Interviewer: The target is a GntR-like protein from Burkholderiaceae: MKNVPHTVTDAAIATIQNRIETGAYPVGSLLPAQRQLSEELEISRASLREALSTLEALGMLTIRPGKGVYVERAQAGTDHPWRFAGRSSPPDTYQMRYALEGFTARMAALAVSDADLAWFEENLAALHVALVDNALDDASQLDFEFHMRIVGLAGNAAIESILRDSADIMKESQRMPFYRRELMLSTFHEHRVILDALIARDSAAAGRAIETHIEGAAQRAGVFFPTPRG

The starting design is an 84-residue minibinder: MRLSALEQLEAIRRLLASNREEVRRAQHARSEEEVIEAAMEISNRANAYEMLLFNRFFEAMMRRAREDGEFDLERFHRELSALL

Computed backbone of the complex, before any changes:
Amino acid sequence: MKNVPHTVTDAAIATIQNRIETGAYPVGSLLPAQRQLSEELEISRASLREALSTLEALGMLTIRPGKGVYVERAQAGTDHPWRFAGRSSPPDTYQMRYALEGFTARMAALAVSDADLAWFEENLAALHVALVDNALDDASQLDFEFHMRIVGLAGNAAIESILRDSADIMKESQRMPFYRRELMLSTFHEHRVILDALIARDSAAAGRAIETHIEGAAQRAGVFFPTPRG
Amino acid sequence: MRLSALEQLEAIRRLLASNREEVRRAQHARSEEEVIEAAMEISNRANAYEMLLFNRFFEAMMRRAREDGEFDLERFHRELSALL
Repeated sequence: MKNVPHTVTDAAIATIQNRIETGAYPVGSLLPAQRQLSEELEISRASLREALSTLEALGMLTIRPGKGVYVERAQAGTDHPWRFAGRSSPPDTYQMRYALEGFTARMAALAVSDADLAWFEENLAALHVALVDNALDDASQLDFEFHMRIVGLAGNAAIESILRDSADIMKESQRMPFYRRELMLSTFHEHRVILDALIARDSAAAGRAIETHIEGAAQRAGVFFPTPRG
Repeated sequence: MRLSALEQLEAIRRLLASNREEVRRAQHARSEEEVIEAAMEISNRANAYEMLLFNRFFEAMMRRAREDGEFDLERFHRELSALL
């Protein structure tokens, strides 16, 4: 019974998506005015607004007040989910990161160059700005780049490929926690500790700092995962 | 493998239907923090792909409910009710 009130809106979603995918509404173009579009689709203005809001939430449209509705992307949401995402839980993904990134951070401490350290300092400064400004998409990307640079320094292409394939999961798992104002700079401070261990070229400290950070990130997301602690 | 917009919305609806108590807490939340807590509880009971879809969708709803840095609980509740 739950879906009966949604039938008109769902049909509008499907129609508009099809027009975007077929190029009838090209990426970057302006949709017809909502009055005209609601008449064309033979639905209420309220149903159309709901459909457009849904498509915006899925990343296909951008609603610009006073200017109209623009096509942002041809496909909704994430295009290429990690092959194991449907079989993995959030605790599984954090546990995977703990195991693999703990190892790669230990290796990275032995391989890091002065140029790498300069890059990390710039990344960390940018992350601080993004978190303070609530630029959460930028913060998520900077966080991902920080971790992946460390992973790359370990020199294991297989580990790097596995973690890069799960990038969408890594980025989106931190999006809600970043809204928690009292904790918003925790990632910055934790990245500082990791970077200090890399500066010191201390493998054990780098591994522990990454492991501690991943536990903190999980805790901020409300996730618990087991580790082999004595 | 790529899901259509409607398939993604249906996955989100199924997740909400499976977590009615948490959805009810979000509907009666008195702060953005309480909404975030309910959302994370729902998200953490999902698989990682469902979590990805839900987090992005729900965060977009929360963002639309903001005006000049202020979270509009009434608007959020209306948008959540429309989704259900």

Where do they meet?

Designer: The binder's first helix lies near target Asp10 and Thr54, its third against target Met176 and Arg180, and its fourth touches target Ala57, Ala85 and the stretch from Asp168 to Tyr179. All structures and outcomes here are computed predictions, unchecked by experiment. Each candidate alters the reference, the best binder so far.

Interviewer: Does changing glutamate 32 to tryptophan improve recognition of the target?

Designer: Yes, predicted recognition improves, and this becomes the reference. Glu32, in the third helix, only grazes target Tyr179, and the tryptophan finds no stable partner in this candidate. Binder Glu33 also loses its salt bridge to target Arg180, so the contacts don't explain the gain.

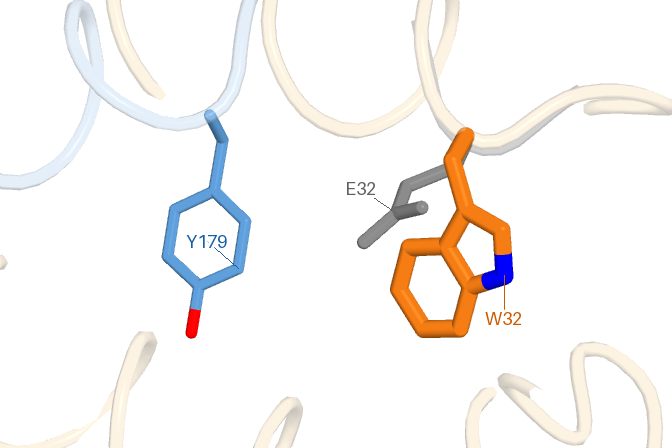
Glutamate 32 to tryptophan near Tyr179, with the old side chain gray, the new one orange and target residues blue. Throughout, dashed lines are the polar contacts of just the one model drawn; the text follows the consensus of the predictions, so the two can differ.

Interviewer: Does changing leucine 6 to arginine, glutamate 59 to tryptophan, alanine 60 to valine and alanine 82 to arginine leave binding intact?

Designer: Yes, and predicted binding improves, so all four carry forward. In the first helix, Arg6 forms a salt bridge with target Asp10, which leucine merely rests against, and touches target His6. In the fourth, Trp59 gives up a hydrogen bond to target Tyr179 but extends its packing to target Leu136 and Met176. Val60 meets target Gly59 instead of Ala57, while Arg82 has no consistent contact here. Charge pairing and burial may both help, but no single change can be credited.

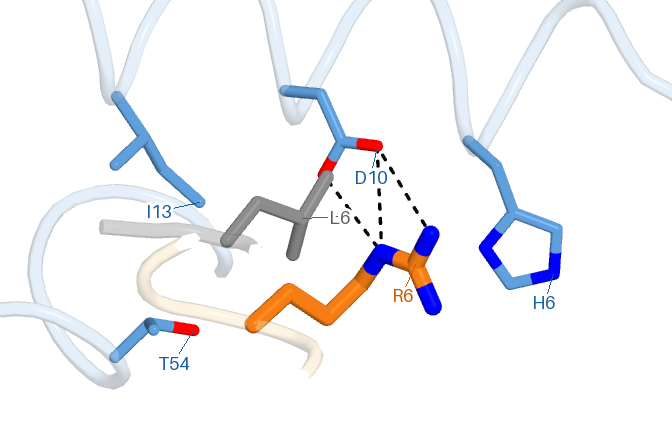
Leucine 6 to arginine, with target His6, Asp10, Ile13 and Thr54.

Interviewer: Tell me whether alanine 46 to glycine affects binding.

Designer: It seems to: modelled binding improves, and the glycine joins the reference. Both residues just brush target Pro90. Glycine allows more backbone conformations and may ease this loop leading into the fourth helix, though the contacts show no cause.

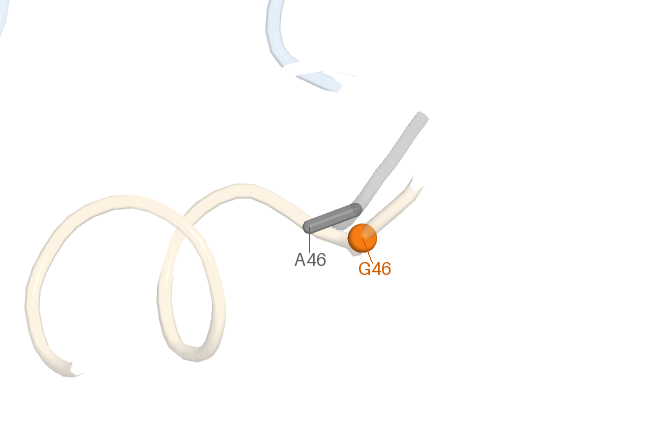
Alanine 46 to glycine, with no target residue close enough to draw.

Interviewer: Which way does affinity shift with isoleucine 36 to tyrosine, methionine 51 to alanine, tryptophan 59 to phenylalanine and methionine 61 to isoleucine?

Designer: Downward; predicted affinity drops, and the reference stays. Position 36 exchanges target Met176 for Arg180, the short Ala51 no longer reaches target Ile169 and Ser173, and Phe59 loses target Leu136. Neither residue at 61 engages the target. Thinner hydrophobic packing is a plausible cause, but the changes can't be separated.

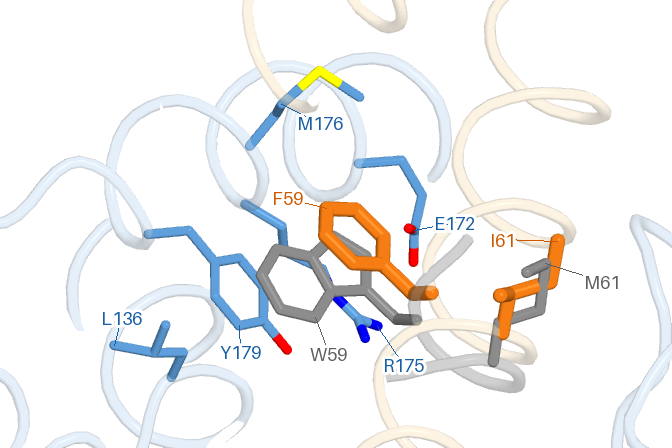
Tryptophan 59 to phenylalanine and methionine 61 to isoleucine, with target Leu136, Arg175, Met176 and Tyr179.

Interviewer: Say whether valine 60 to threonine hurts or helps.

Designer: Neither, in the prediction, so valine remains. It sits against target Gly59, whereas the similarly shaped but polar threonine only skims target Glu56, Gly59 and Arg73. That small contact appears to matter little.

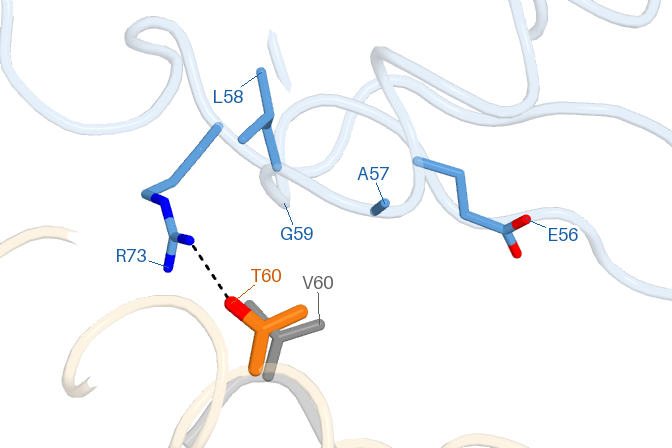
Valine 60 to threonine, with target Glu56, Gly59 and Arg73.

Interviewer: Does arginine 2 to lysine give better recognition?

Designer: No; computed recognition is about the same, and arginine stays. From the binder's opening loop, Arg2 hydrogen-bonds to target His80 and the Asp79 backbone and lies against target Pro81. Lysine holds none of these, which suggests they are dispensable.

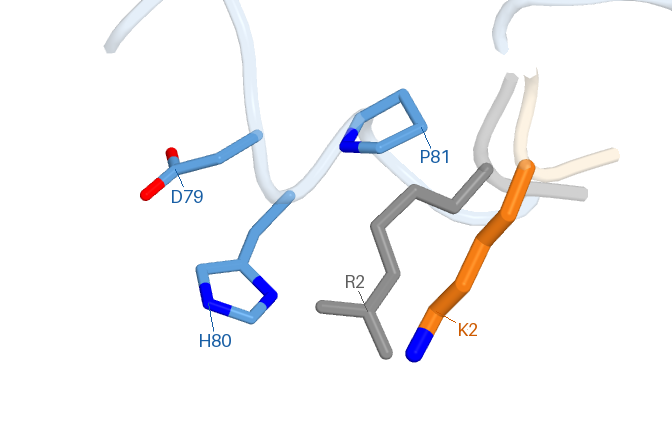
Arginine 2 to lysine, with target Asp79, His80 and Pro81.

Interviewer: Does binding survive serine 4 to lysine?

Designer: Yes, predicted binding is essentially untouched, and the change isn't kept. Ser4, in the same loop, hardly reaches target Asp10, while lysine forms a salt bridge with it. Binder Arg6 already pairs with that aspartate, so another positive charge may add little.

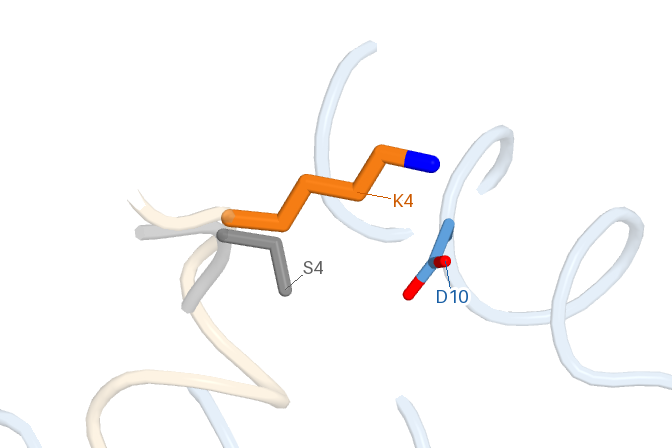
Serine 4 to lysine, with target Asp10.

Interviewer: Tell me whether glutamine 8 to tyrosine makes a difference.

Designer: It seems to: predicted binding weakens, so glutamine stays. Gln8, in the first helix, hydrogen-bonds to target Thr78. The tyrosine instead settles against target Ala57 and Leu58, and the binder shifts. Its Arg6 loses target His6 and Asp10, and its Leu9 loses target Ala57. The ring may gain its packing by displacing the helix.

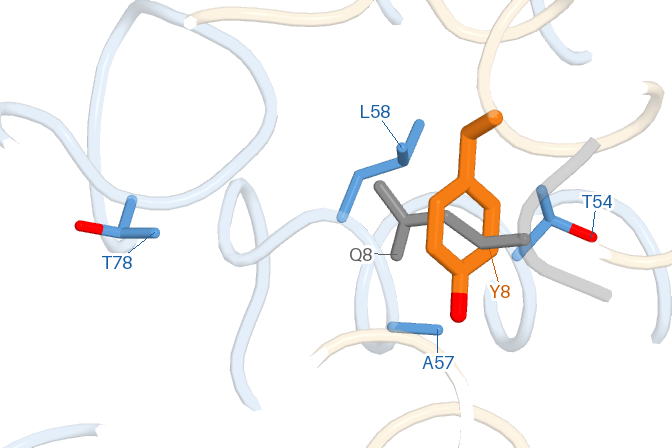
Glutamine 8 to tyrosine, with target Thr54, Ala57, Leu58 and Thr78.

Interviewer: Predict the direction in which methionine 62 to valine moves affinity.

Designer: Neither direction; affinity is expected to stay about level, and the reference holds. Met62, in the fourth helix, has only a glancing contact with target Tyr179, and valine has nothing steady. There seems little to lose here.

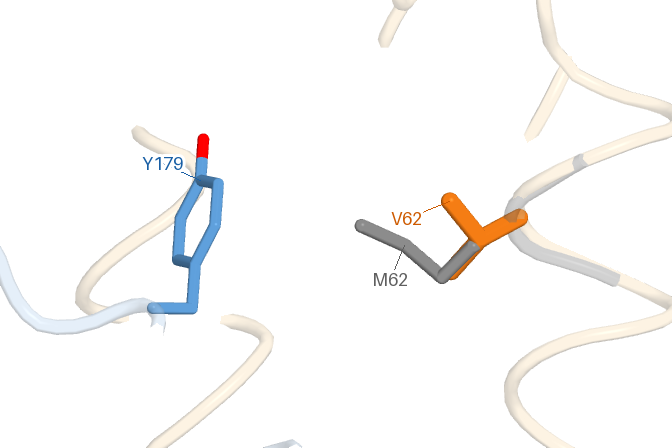
Methionine 62 to valine, with target Tyr179.

Interviewer: Say whether glutamine 8 to leucine, asparagine 55 to alanine, arginine 56 to lysine and valine 60 to arginine together hurt or help.

Designer: They hurt predicted binding badly, and none is kept. Leu8 cannot hydrogen-bond to target Thr78, and Ala55 loses asparagine's bond to the target Glu172 backbone. Arg56 bonds to the target Gly77 backbone and pairs with target Asp168, whereas lysine engages only target Glu172. Arg60 also brings a positive charge near target Arg73. Lost polar anchors and repulsion could both contribute, in unknown shares.

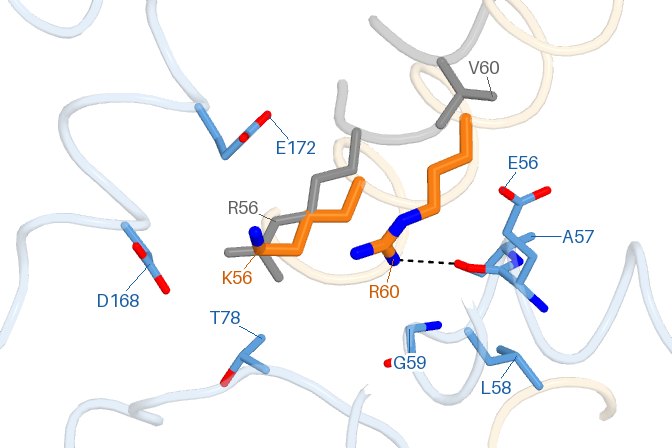
Arginine 56 to lysine and valine 60 to arginine, with target Ala57, Gly59, Thr78, Asp168 and Glu172.

Interviewer: Does isoleucine 36 to glutamate improve recognition?

Designer: No, modelled recognition worsens, and isoleucine is retained. From the third helix it nestles against target Met176 and Tyr179. Glutamate makes only faint contacts, with no salt bridge to nearby target Arg180 or Arg181, and binder Met40 slips off target Pro177 and Arg180. Despite those positive charges, the spot appears to favor hydrophobic packing.

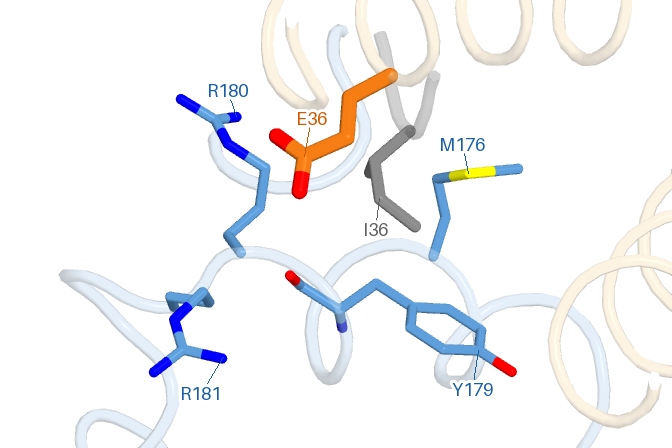
Isoleucine 36 to glutamate, with target Met176, Tyr179, Arg180 and Arg181.

Interviewer: Does changing arginine 56 to asparagine, phenylalanine 57 to tyrosine, and arginines 63 and 64 both to histidine leave binding intact?

Designer: No, predicted binding is severely impaired, and the reference stands. Asn56 loses arginine's hold on target Gly77, Thr78 and Asp168. Both histidines give up salt bridges to target Glu72, and His64 also loses backbone hydrogen bonds to target Glu56 and Leu61. Tyr57 sits more firmly on target Ala57. Stripping positive charge from a helix that faces acidic residues is a likely cause, though no one change is isolated.

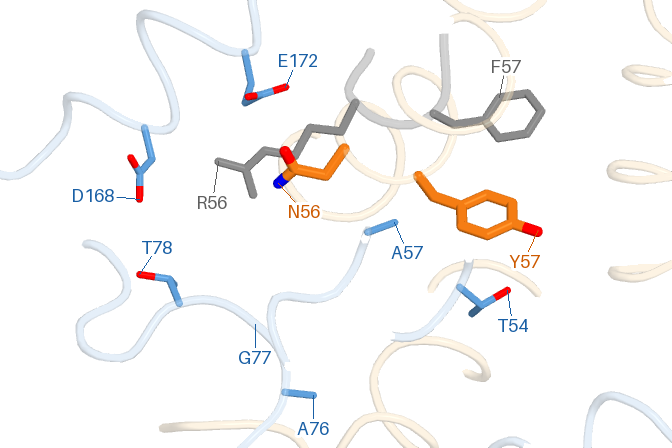
Arginine 56 to asparagine and phenylalanine 57 to tyrosine, with target Ala57, Gly77, Thr78, Asp168 and Glu172.

Interviewer: Tell me whether tryptophan 59 to aspartate affects binding.

Designer: It doesn't appear to in the prediction, so tryptophan stays. Aspartate abandons the packing on target Leu136 and Met176, but forms salt bridges with target Arg73 and Arg175 and a hydrogen bond to target Tyr179. These may compensate, as this patch offers both hydrophobic surface and positive charge.

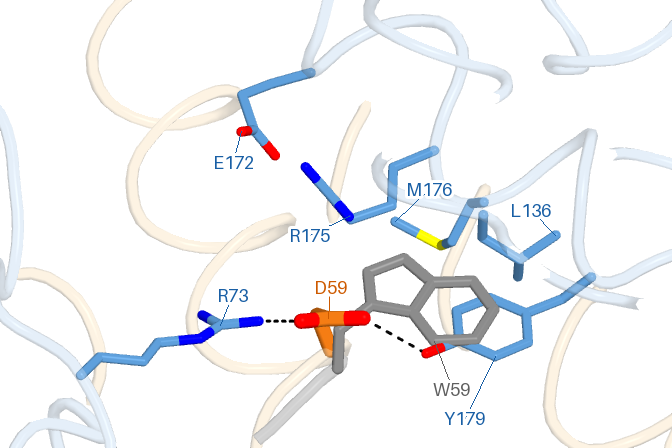
Tryptophan 59 to aspartate, with target Arg73, Leu136, Arg175, Met176 and Tyr179.

Interviewer: Which way does affinity go with leucine 9 to serine, asparagine 47 to serine, tyrosine 49 to histidine and arginine 63 to glutamate?

Designer: Sharply downward, by prediction, so all are discarded. Ser9 loses target Ala57. In the loop, Ser47 lacks asparagine's hydrogen bond to the target Gly86 backbone. His49 keeps its backbone bond with target Ala85 but no longer covers target Pro81, and reversing the charge at 63 removes the bridge to target Glu72. These scattered losses may add up, but I can't apportion them.

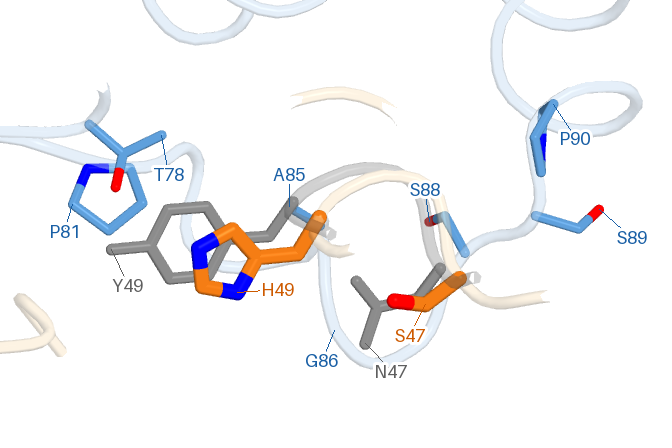
Tyrosine 49 to histidine and asparagine 47 to serine, with target Pro81, Ala85 and Gly86.

Interviewer: Say whether glutamine 8 to histidine hurts or helps.

Designer: It hurts computed binding, and glutamine remains. Histidine trades the hydrogen bond to target Thr78 for packing on target Leu58 and Ala76. As with tyrosine, binder Arg6 and Leu9 lose contacts. A slim, flexible polar side chain seems to seat this helix better than a ring.

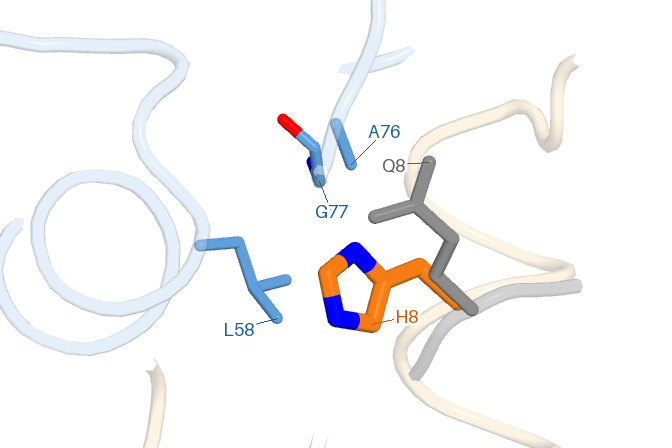
Glutamine 8 to histidine, the old binder laid onto the new pose, with target Leu58, Ala76 and Gly77.

Interviewer: Does phenylalanine 58 to histidine confer better recognition?

Designer: No, predicted recognition is far worse, and phenylalanine stays. Phe58, in the fourth helix, lies against target Met176. With histidine the binder adopts a different pose, where the new ring meets target Phe178. A smaller, more polar ring probably suits the methionine poorly, and it might also disturb the binder's own packing.

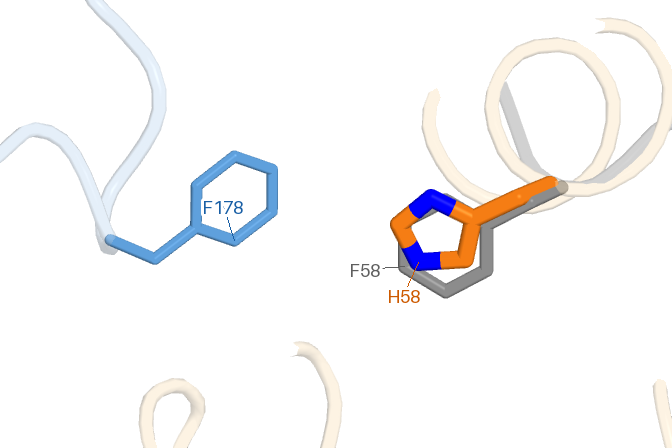
Phenylalanine 58 to histidine, the old binder laid onto the new pose, with target Phe178.

Interviewer: Does phenylalanine 57 to valine leave binding intact?

Designer: Yes, modelled binding is essentially unchanged, and the reference holds. Phe57 only brushes target Ala57, while valine rests on target Leu58, so a ring seems unnecessary. Binder Arg56 loses its packing on target Gly77 and Asp168 without evident cost.

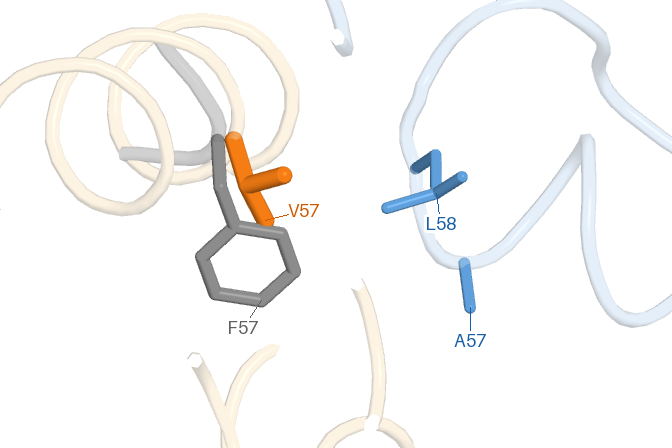
Phenylalanine 57 to valine, with target Ala57 and Leu58.

Interviewer: Which design comes out best?

Designer: The one carrying Arg6, Trp32, Gly46, Trp59, Val60 and Arg82, which is predicted to bind far better than the start. In its confidently modelled interface, Trp32 does rest on target Tyr179, and Arg82 forms a salt bridge with target Glu56.

Its sequence is: MRLSAREQLEAIRRLLASNREEVRRAQHARSWEEVIEAAMEISNRGNAYEMLLFNRFFWVMMRRAREDGEFDLERFHRELSRLL

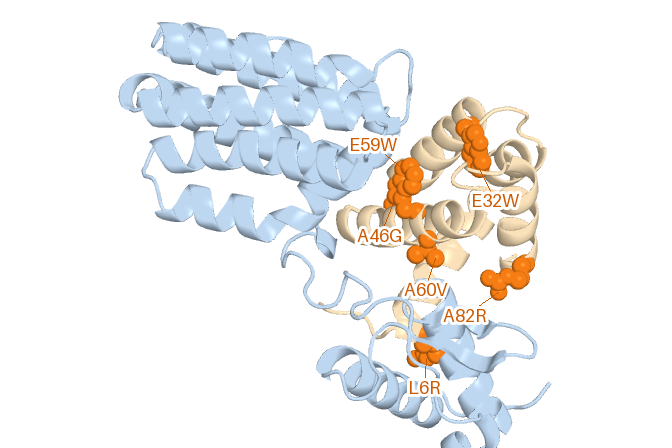
The final complex, with the target pale blue, the binder pale orange and side chains that differ from the start as orange spheres.

Interviewer: What does this target want from a binder?

Designer: The predictions favor hydrophobic side chains around target Met176 and Tyr179, especially binder Phe58 and Ile36. They also favor glutamine at binder position 8, bonding to target Thr78, and glycine in the binder's loop at 46. Position 59 accepts either tryptophan's packing or aspartate's salt bridges, while 2, 4, 57, 60 and 62 tolerate the changes tried there singly.

Grouped changes suggest, less firmly, keeping binder Arg6 by target Asp10, Arg56 by target Asp168, and Arg63 and Arg64 by target Glu72. The same caution applies to the binder's hydrogen bonds from Asn47 and Asn55 and its packing from Leu9, Tyr49 and Met51.

The predictions disfavor rings at binder position 8, glutamate at 36, histidine at 58, and removing several of the fourth helix's polar anchors at once.